# Substitutions in a minibinder against ribosomal protein bS6

The target was small ribosomal subunit protein bS6 from Mycoplasmatota.

Target sequence: MSKYEIMLMLDPKENIEFVSKLVEEVFTGKADKIEKLPFSELAYPVNKSTVATYILINISATGDEIKEFRRRANISKTVWRELIINLDKERGFAPKPKSKYKLWAEAKEEQKRNAFEALQAQRRAERAERMQQYKDRAEKAKREEQTK

Starting binder: DRRRRVLRRLFDFMGIDPPRRLAAYLGPPPGYPPLPKSFSSDDLPPELRGDARRALRLMKAVIEERAARR

Predicted complex (target, then binder):
Amino acid sequence: MSKYEIMLMLDPKENIEFVSKLVEEVFTGKADKIEKLPFSELAYPVNKSTVATYILINISATGDEIKEFRRRANISKTVWRELIINLDKERGFAPKPKSKYKLWAEAKEEQKRNAFEALQAQRRAERAERMQQYKDRAEKAKREEQTK
Amino acid sequence: DRRRRVLRRLFDFMGIDPPRRLAAYLGPPPGYPPLPKSFSSDDLPPELRGDARRALRLMKAVIEERAARR
């Protein structure tokens, strides 16, 4: 029996009650936590959607229960992706130059500065889309000129 | 560098852009076929499982930070 943290990427129409039922059906123990994360925007489209629902599950379970959960999630059409982390299985430690706390703190501080860069990335994506539209118009005009 | 590839692969797998500093370290997104629907840290060699755990922690931080900006 090990502690697991599971992140599900779900169809945005699905809800936490579906996840709660799935957990109850598969695992004999109760989940320590089942939580809907507050953000859904995808870095790229999945199943023709730009959004998804992310659910976190913290639970203690056997490997066999995890295999069954994966099997059930795999056949579900609303579970798009699943990431399972075994929290109890770690390599022995070597001393690290940076702790996970330090890496997390650095990522969080960088995230604040990246708020402005995220806006600029959106503007670059919009410019690229506009440039593609101009290229498409130029290709169409070229083809029309060639068909005299 | 397997550690960097594990982090990059997992962020791409879950459809989450990494933070800027981490993205610079990880490099550009790979252009490879989609992974199966389910990935477990137990699928990794033992020496890389800690990196999968770290990736999930960072993903949660990214999601929470981006939600706070709405």

All structures here, and every gain, loss or lack of change in binding, were computed rather than measured.

## The third helix and the short strand

The first mutant combined D12S and R53Y. Binder Asp12 had hydrogen-bonded through its backbone to target Tyr44, while Arg53 lay against target Ile85 and Leu87, bonded to the Leu87 backbone and formed a salt bridge with Glu90. Predicted binding was essentially unchanged. Ser12 kept the backbone bond, and Tyr53 covered the same target residues plus Phe93, perhaps offsetting the lost polar contacts. The starting design remained the parent sequence.

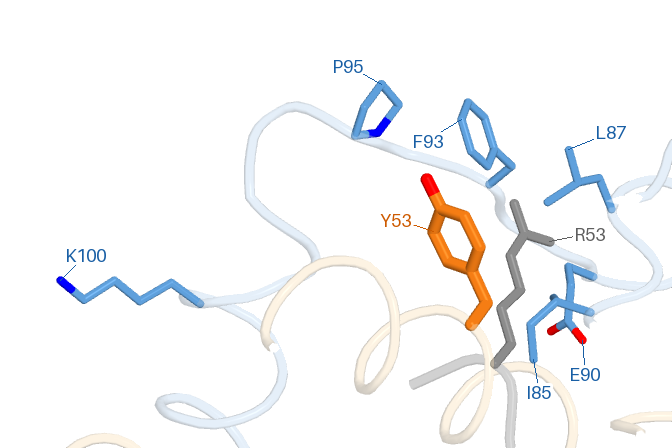
R53Y near target Ile85, Leu87, Glu90 and Phe93, with the old side chain in gray, the new one in orange and target residues in blue. Only one of the repeated predictions is pictured each time, with dashes for its possible hydrogen bonds; only those that persist from model to model count as bonds in the text.

Next came L56K with R57T. Binder Leu56 had rested against target Glu5, Met7, Leu83 and Ile85, and Arg57 had no lasting contact. The mutant was about as likely to bind as the parent sequence, by the model, and was not kept. Lys56 lost Met7 but reached the others and formed a salt bridge with Glu5, while Thr57 made no contact. Lysine's long hydrocarbon stem can probably stand in for leucine when its charge finds a partner.

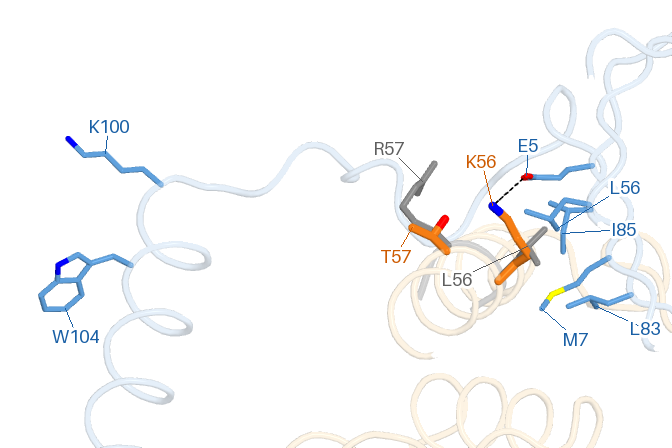
L56K and R57T near target Glu5, Met7, Leu83 and Ile85.

S40M was paired with R49E. Binder Ser40 had only grazed target Arg70 and Ile84, and Arg49 sat near the like charge of target Lys89. Predicted binding stayed about level, so the parent sequence stood. Met40 reached target Tyr4, Ile66, Arg70 and Ile84, and Glu49 lay against Lys89. These favorable-looking contacts did not explain the flat result.

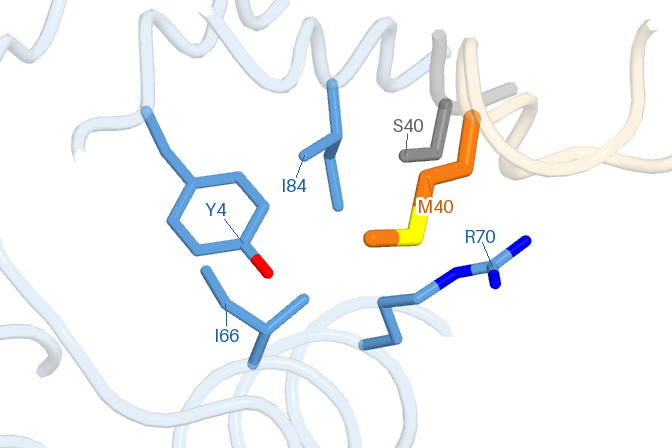
S40M near target Tyr4, Ile66, Arg70 and Ile84.

Another mutant carried D12E and S41V. Binder Asp12 had its backbone bond to target Tyr44. Ser41 paired backbone to backbone with target Ile84, touched Ile85 and hydrogen-bonded through its hydroxyl to the Asn86 backbone. This mutant was a poorer predicted binder and was dropped. Glu12 kept its bond, but Val41 could not bond to Asn86, and binder Leu56 and Met59 slipped off target Leu83. The missing hydroxyl was a plausible cause, although D12E may have contributed.

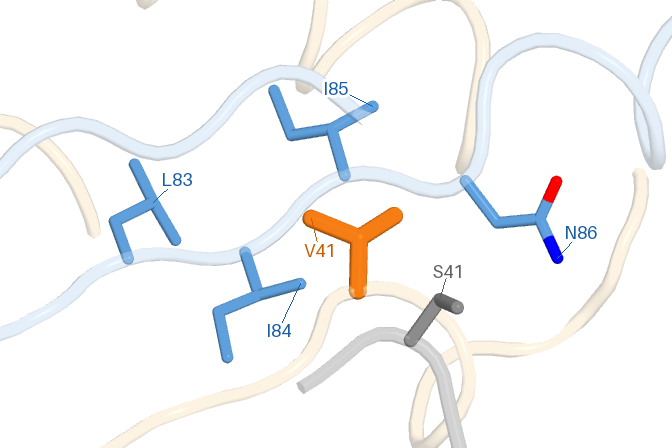
S41V near target Ile84, Ile85 and Asn86.

## The helices and the loop after the strand

F13M was tested with K60R. Binder Phe13 had lain against target Arg81 and Glu82, with a backbone bond to Arg81. Lys60 touched target Glu5 and Leu56 and formed a salt bridge with Glu5. The mutant was expected to be a stronger binder, and it became the parent sequence.

The binder settled into a different position. Met13 touched target Leu83 and made backbone bonds to Tyr44 and Arg81. Arg60 switched its salt bridge to target Glu35 and lay against Leu37 and Leu56, though near the positive Lys33. Binder Lys37 lost its bonds to the backbone of target Ala73, Ser76 and Val79. Methionine's flexibility or arginine's reach may have allowed a better fit, but their effects could not be separated.

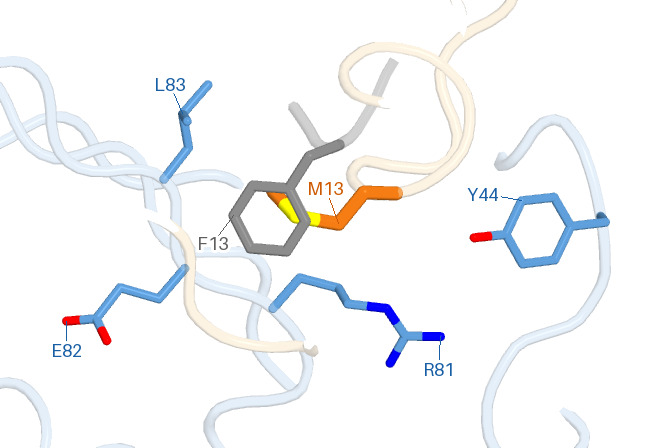
F13M near target Tyr44, Arg81, Glu82 and Leu83.

S41M and L58N followed. Binder Ser41 had held the target from Ile84 to Asn86, while Leu58 had no regular partner. Predicted binding was sharply reduced, and the pair was discarded. The complex was too uncertain for new contacts to be read. Like valine, methionine lacks serine's hydroxyl and needs more room, but a polar asparagine at 58 might also have unsettled the binder's third helix.

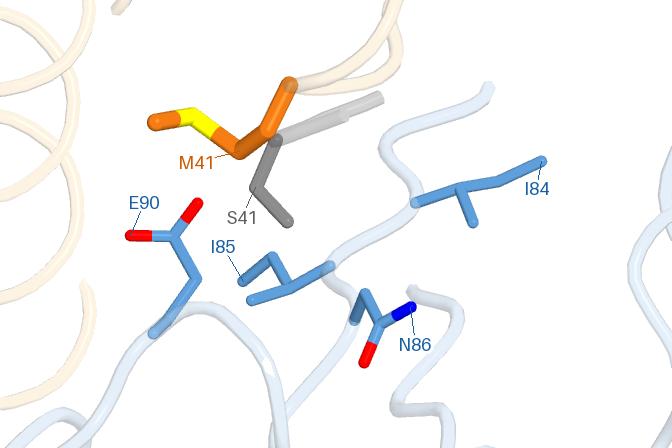
S41M near target Ile84, Ile85, Asn86 and Glu90.

The next substitutions were R3Y and I63V. Binder Arg3 had no lasting contact, whereas Ile63 nestled among target Leu37, Pro38, Ser40 and Tyr54. By the model, this mutant was much less likely to bind, and it was set aside. Tyr3 made no contact and Val63 retained only Leu37, while binder Leu56 and Met59 lost target Leu83. Removing a single carbon may have left this patch underfilled and let the helix move.

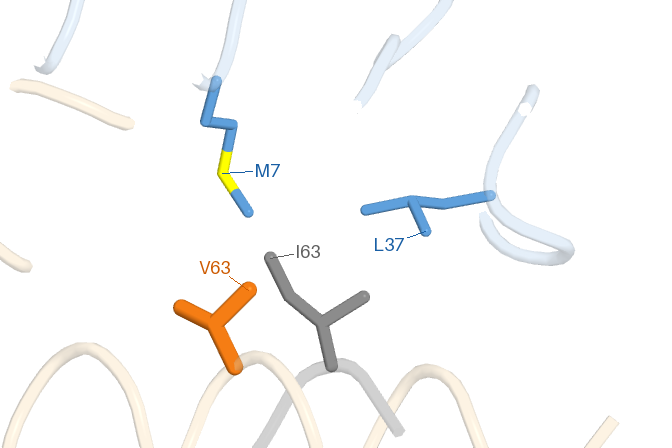
I63V near target Met7 and Leu37, with the old binder overlaid on the new pose.

L22F and Y25F altered the binder's second helix, where neither Leu22 nor Tyr25 had steadily touched the target. The result was a poorer predicted binder, which was not retained. Neither phenylalanine gained a partner, and binder Lys37 even recovered its bonds to target Ala73, Ser76 and Val79. The contacts did not account for the decline, which may have arisen within the binder's own fold.

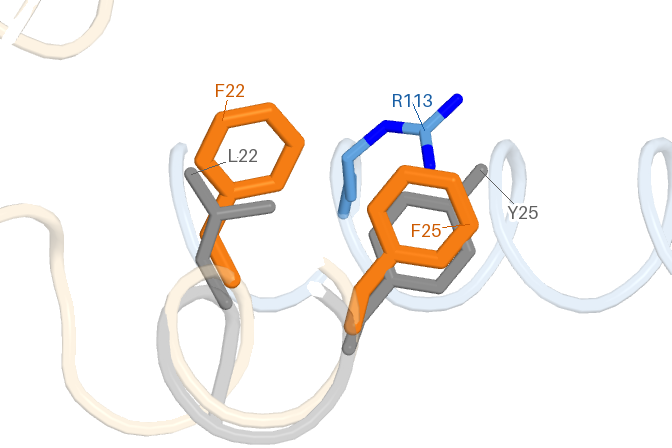
L22F and Y25F with target Arg113, the old binder overlaid on the new pose.

R53Q came with R69Y. Binder Arg53 had lain over target Ile85 and Leu87 with a salt bridge to Glu90, and Arg69 had no regular contact. Predicted binding was about the same, leaving the parent sequence in place. Gln53 touched the same target residues without the salt bridge, and Tyr69 touched none. As with the earlier tyrosine, covering this surface seemed to matter more than charge.

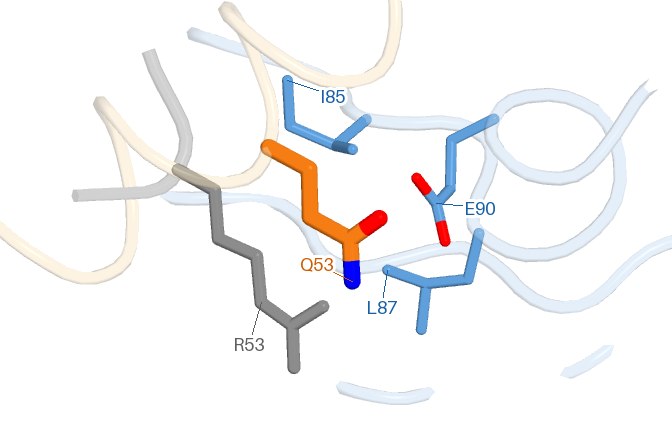
R53Q near target Ile85, Leu87 and Glu90.

## The strand and its flanking contacts

S38R was combined with E64R. Binder Ser38 had hydrogen-bonded to target Arg70 and Glu82, while Glu64 touched target Pro38 and sat near the like-charged Glu35. The mutant was expected to be a weaker binder and was not kept. Arg38 formed a salt bridge with Glu82 and bonded to target Ala73, Asn74 and Val79, but lost Arg70. Arg64 paired with Glu35, while binder Arg60 moved from that residue to target Glu5. The new salt bridges may simply have displaced contacts that fitted better.

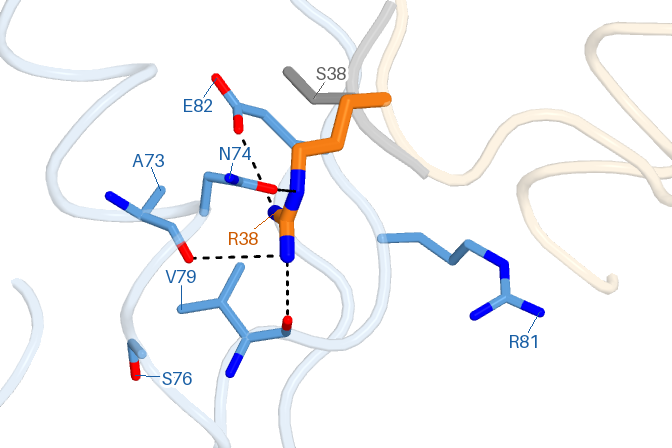
S38R near target Ala73, Asn74, Val79 and Glu82, with the old binder overlaid on the new pose.

P19L and A67M changed a binder proline with no lasting contact and an alanine that rested against target Pro38. This mutant was far less likely to bind, by the model, and was dropped. No reliable arrangement of the complex emerged. Methionine may have been too large for the alanine's place, or losing proline may have loosened the binder's loop.

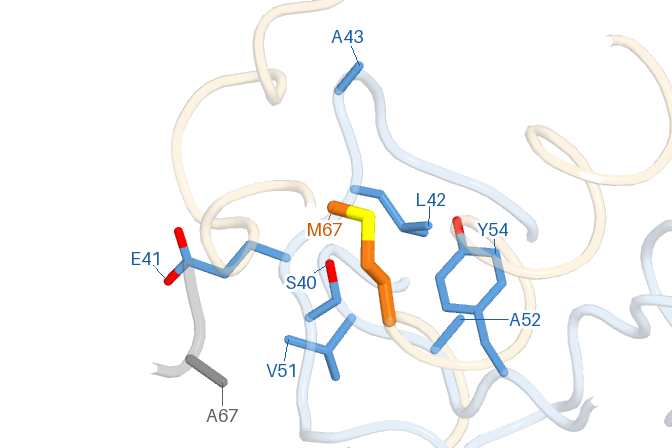
A67M near target Ser40, Glu41, Leu42 and Tyr54, with the mutant overlaid on the earlier design's pose.

M13Y and S38Y introduced a pair of aromatic rings. Binder Met13 had touched target Leu83 and made backbone bonds to Tyr44 and Arg81, and Ser38 had bonded to target Arg70 and Glu82. Predicted binding was reduced, so the parent sequence stayed. Tyr13 lay against Arg81 and Glu82, much as phenylalanine had, and bonded to the Glu82 backbone, but lost methionine's contacts. Tyr38 kept a bond to Arg70 but none to Glu82, and binder Asp43 lost its salt bridge to target Arg70. Both replacements tried at 38 were bulky, suggesting that a small polar residue fitted best.

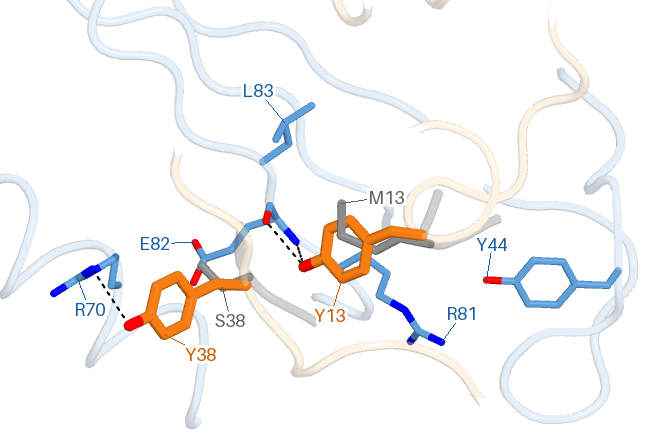
M13Y and S38Y near target Tyr44, Arg70, Arg81, Glu82 and Leu83.

L35P and D43E lay in the loops on either side of the binder's strand. Leu35 had no steady partner, and Asp43 formed a salt bridge with target Arg70. The mutant was a better predicted binder and took over as the parent sequence. Pro35 only brushed target Tyr44 and Arg81, and Glu43 kept the salt bridge. Binder Lys37 gained contacts with target Ser76, Val79 and Trp80, while Met13 left target Leu83. Proline may have stiffened the approach to the strand, or the longer glutamate may have reached Arg70 more easily.

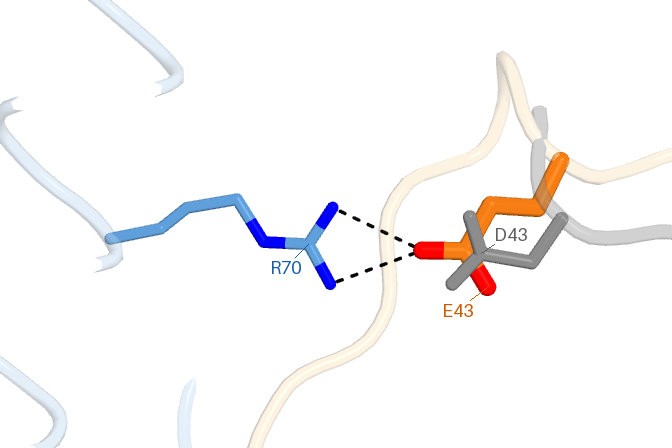
D43E near target Arg70.

L7I was then paired with F39V. Binder Leu7 had no regular contact, while Phe39 paired its backbone with target Glu82 and Ile84 and lay against Leu83. Predicted binding was improved, and both substitutions entered the parent sequence. The binder moved, but Val39 kept the same contacts and Ile7 made none, so the contacts did not explain the gain. One possibility was that valine, which favors strands, steadied the backbone pairing.

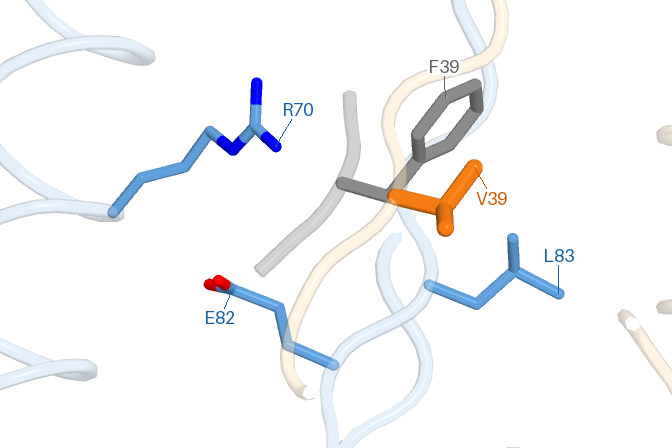
F39V near target Arg70, Glu82 and Leu83.

## The end of the first helix

M14D came with G50K. Binder Met14 had sat among target Met7, Tyr54, Arg81 and Leu83, with a backbone bond to Tyr54, while Gly50 only skimmed target Glu90. This mutant was expected to be a much weaker binder and was discarded. Asp14 lost those contacts and merely grazed target Ala43, whereas Lys50 still skimmed Glu90. A short, charged side chain at a largely hydrophobic site was the likeliest cause.

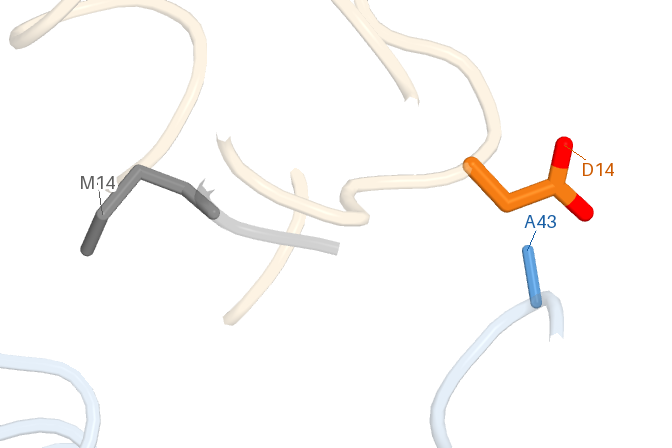
M14D near target Ala43, with the old binder overlaid on the new pose.

In the mutant with M13K and A23T, the replaced binder residues were Met13, whose backbone bonded to target Arg81, and Ala23, which had no lasting contact. Predicted binding fell steeply, and the parent sequence was retained. Thr23 made no contact. Lys13 kept the backbone bond and lay against Arg81, while binder Met14 lost its packing against target Tyr54. A positive charge beside Arg81 may have disturbed the neighboring methionine's fit.

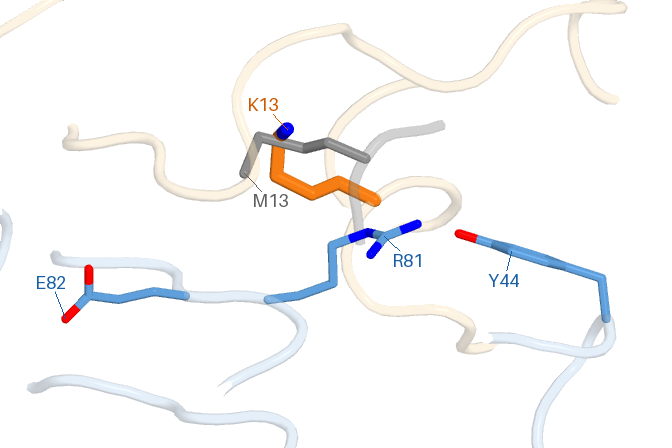
M13K near target Tyr44, Arg81 and Glu82.

G15A was combined with Y25D. Binder Gly15 had made a backbone hydrogen bond with target Ala43, and Tyr25 had no steady partner. The mutant was less likely to bind, by the model, and was not kept. Ala15 preserved the bond and also touched target Leu42 and Tyr44, while Asp25 made no contact, so the interface offered no clear explanation. The turn may have needed glycine's flexibility, or Tyr25, also replaced in an earlier mutant with reduced predicted binding, may have supported the fold.

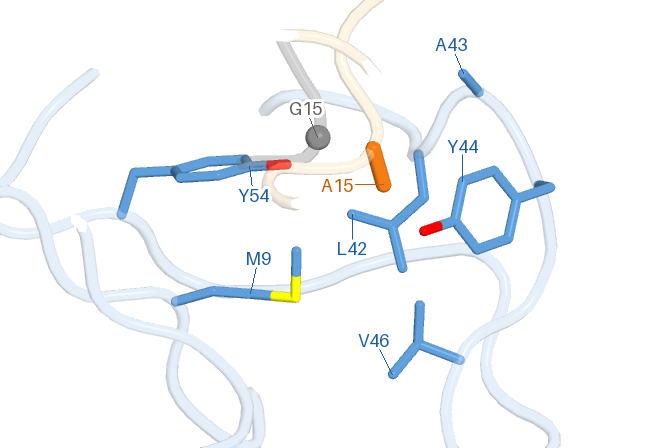
G15A near target Leu42, Ala43 and Tyr44.

## The whole interface

The best design carried L7I, F13M, L35P, F39V, D43E and K60R. It was a far better predicted binder than the starting design, and its interface was modelled with confidence.

Final binder: DRRRRVIRRLFDMMGIDPPRRLAAYLGPPPGYPPPPKSVSSDELPPELRGDARRALRLMRAVIEERAARR

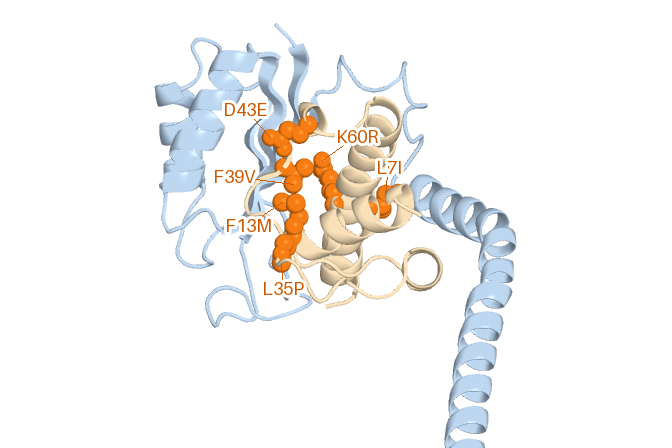
The final complex, with the target in pale blue, the binder in pale orange and side chains that differ from the start as orange spheres.

The predictions favored a binder whose backbone paired with the target's strand at Glu82 and Ile84, through binder Lys37, Val39 and Ser41. Small hydroxyl side chains at binder positions 38 and 41 suited target Arg70, Glu82 and Asn86, and every mutant with a larger residue at either fared worse. An acid at binder position 43 complemented target Arg70.

Beside the strand, the predictions favored hydrophobic cover over target Met7, Leu37, Tyr54 and Leu83, supplied by binder Met14, Leu56, Met59 and Ile63. The best design also had methionine at 13, glycine at 15 and an arginine at 60 that reached target Glu35. Binder position 53 was permissive, and 56 tolerated lysine.

Since substitutions came in pairs, the warnings remain inferences. The predictions argued against an acid at binder position 14, a positive charge or tyrosine at 13, a smaller residue at 63, a bulky one at 67 and replacement of Tyr25. Extra contacts or salt bridges alone were no assurance of better predicted binding.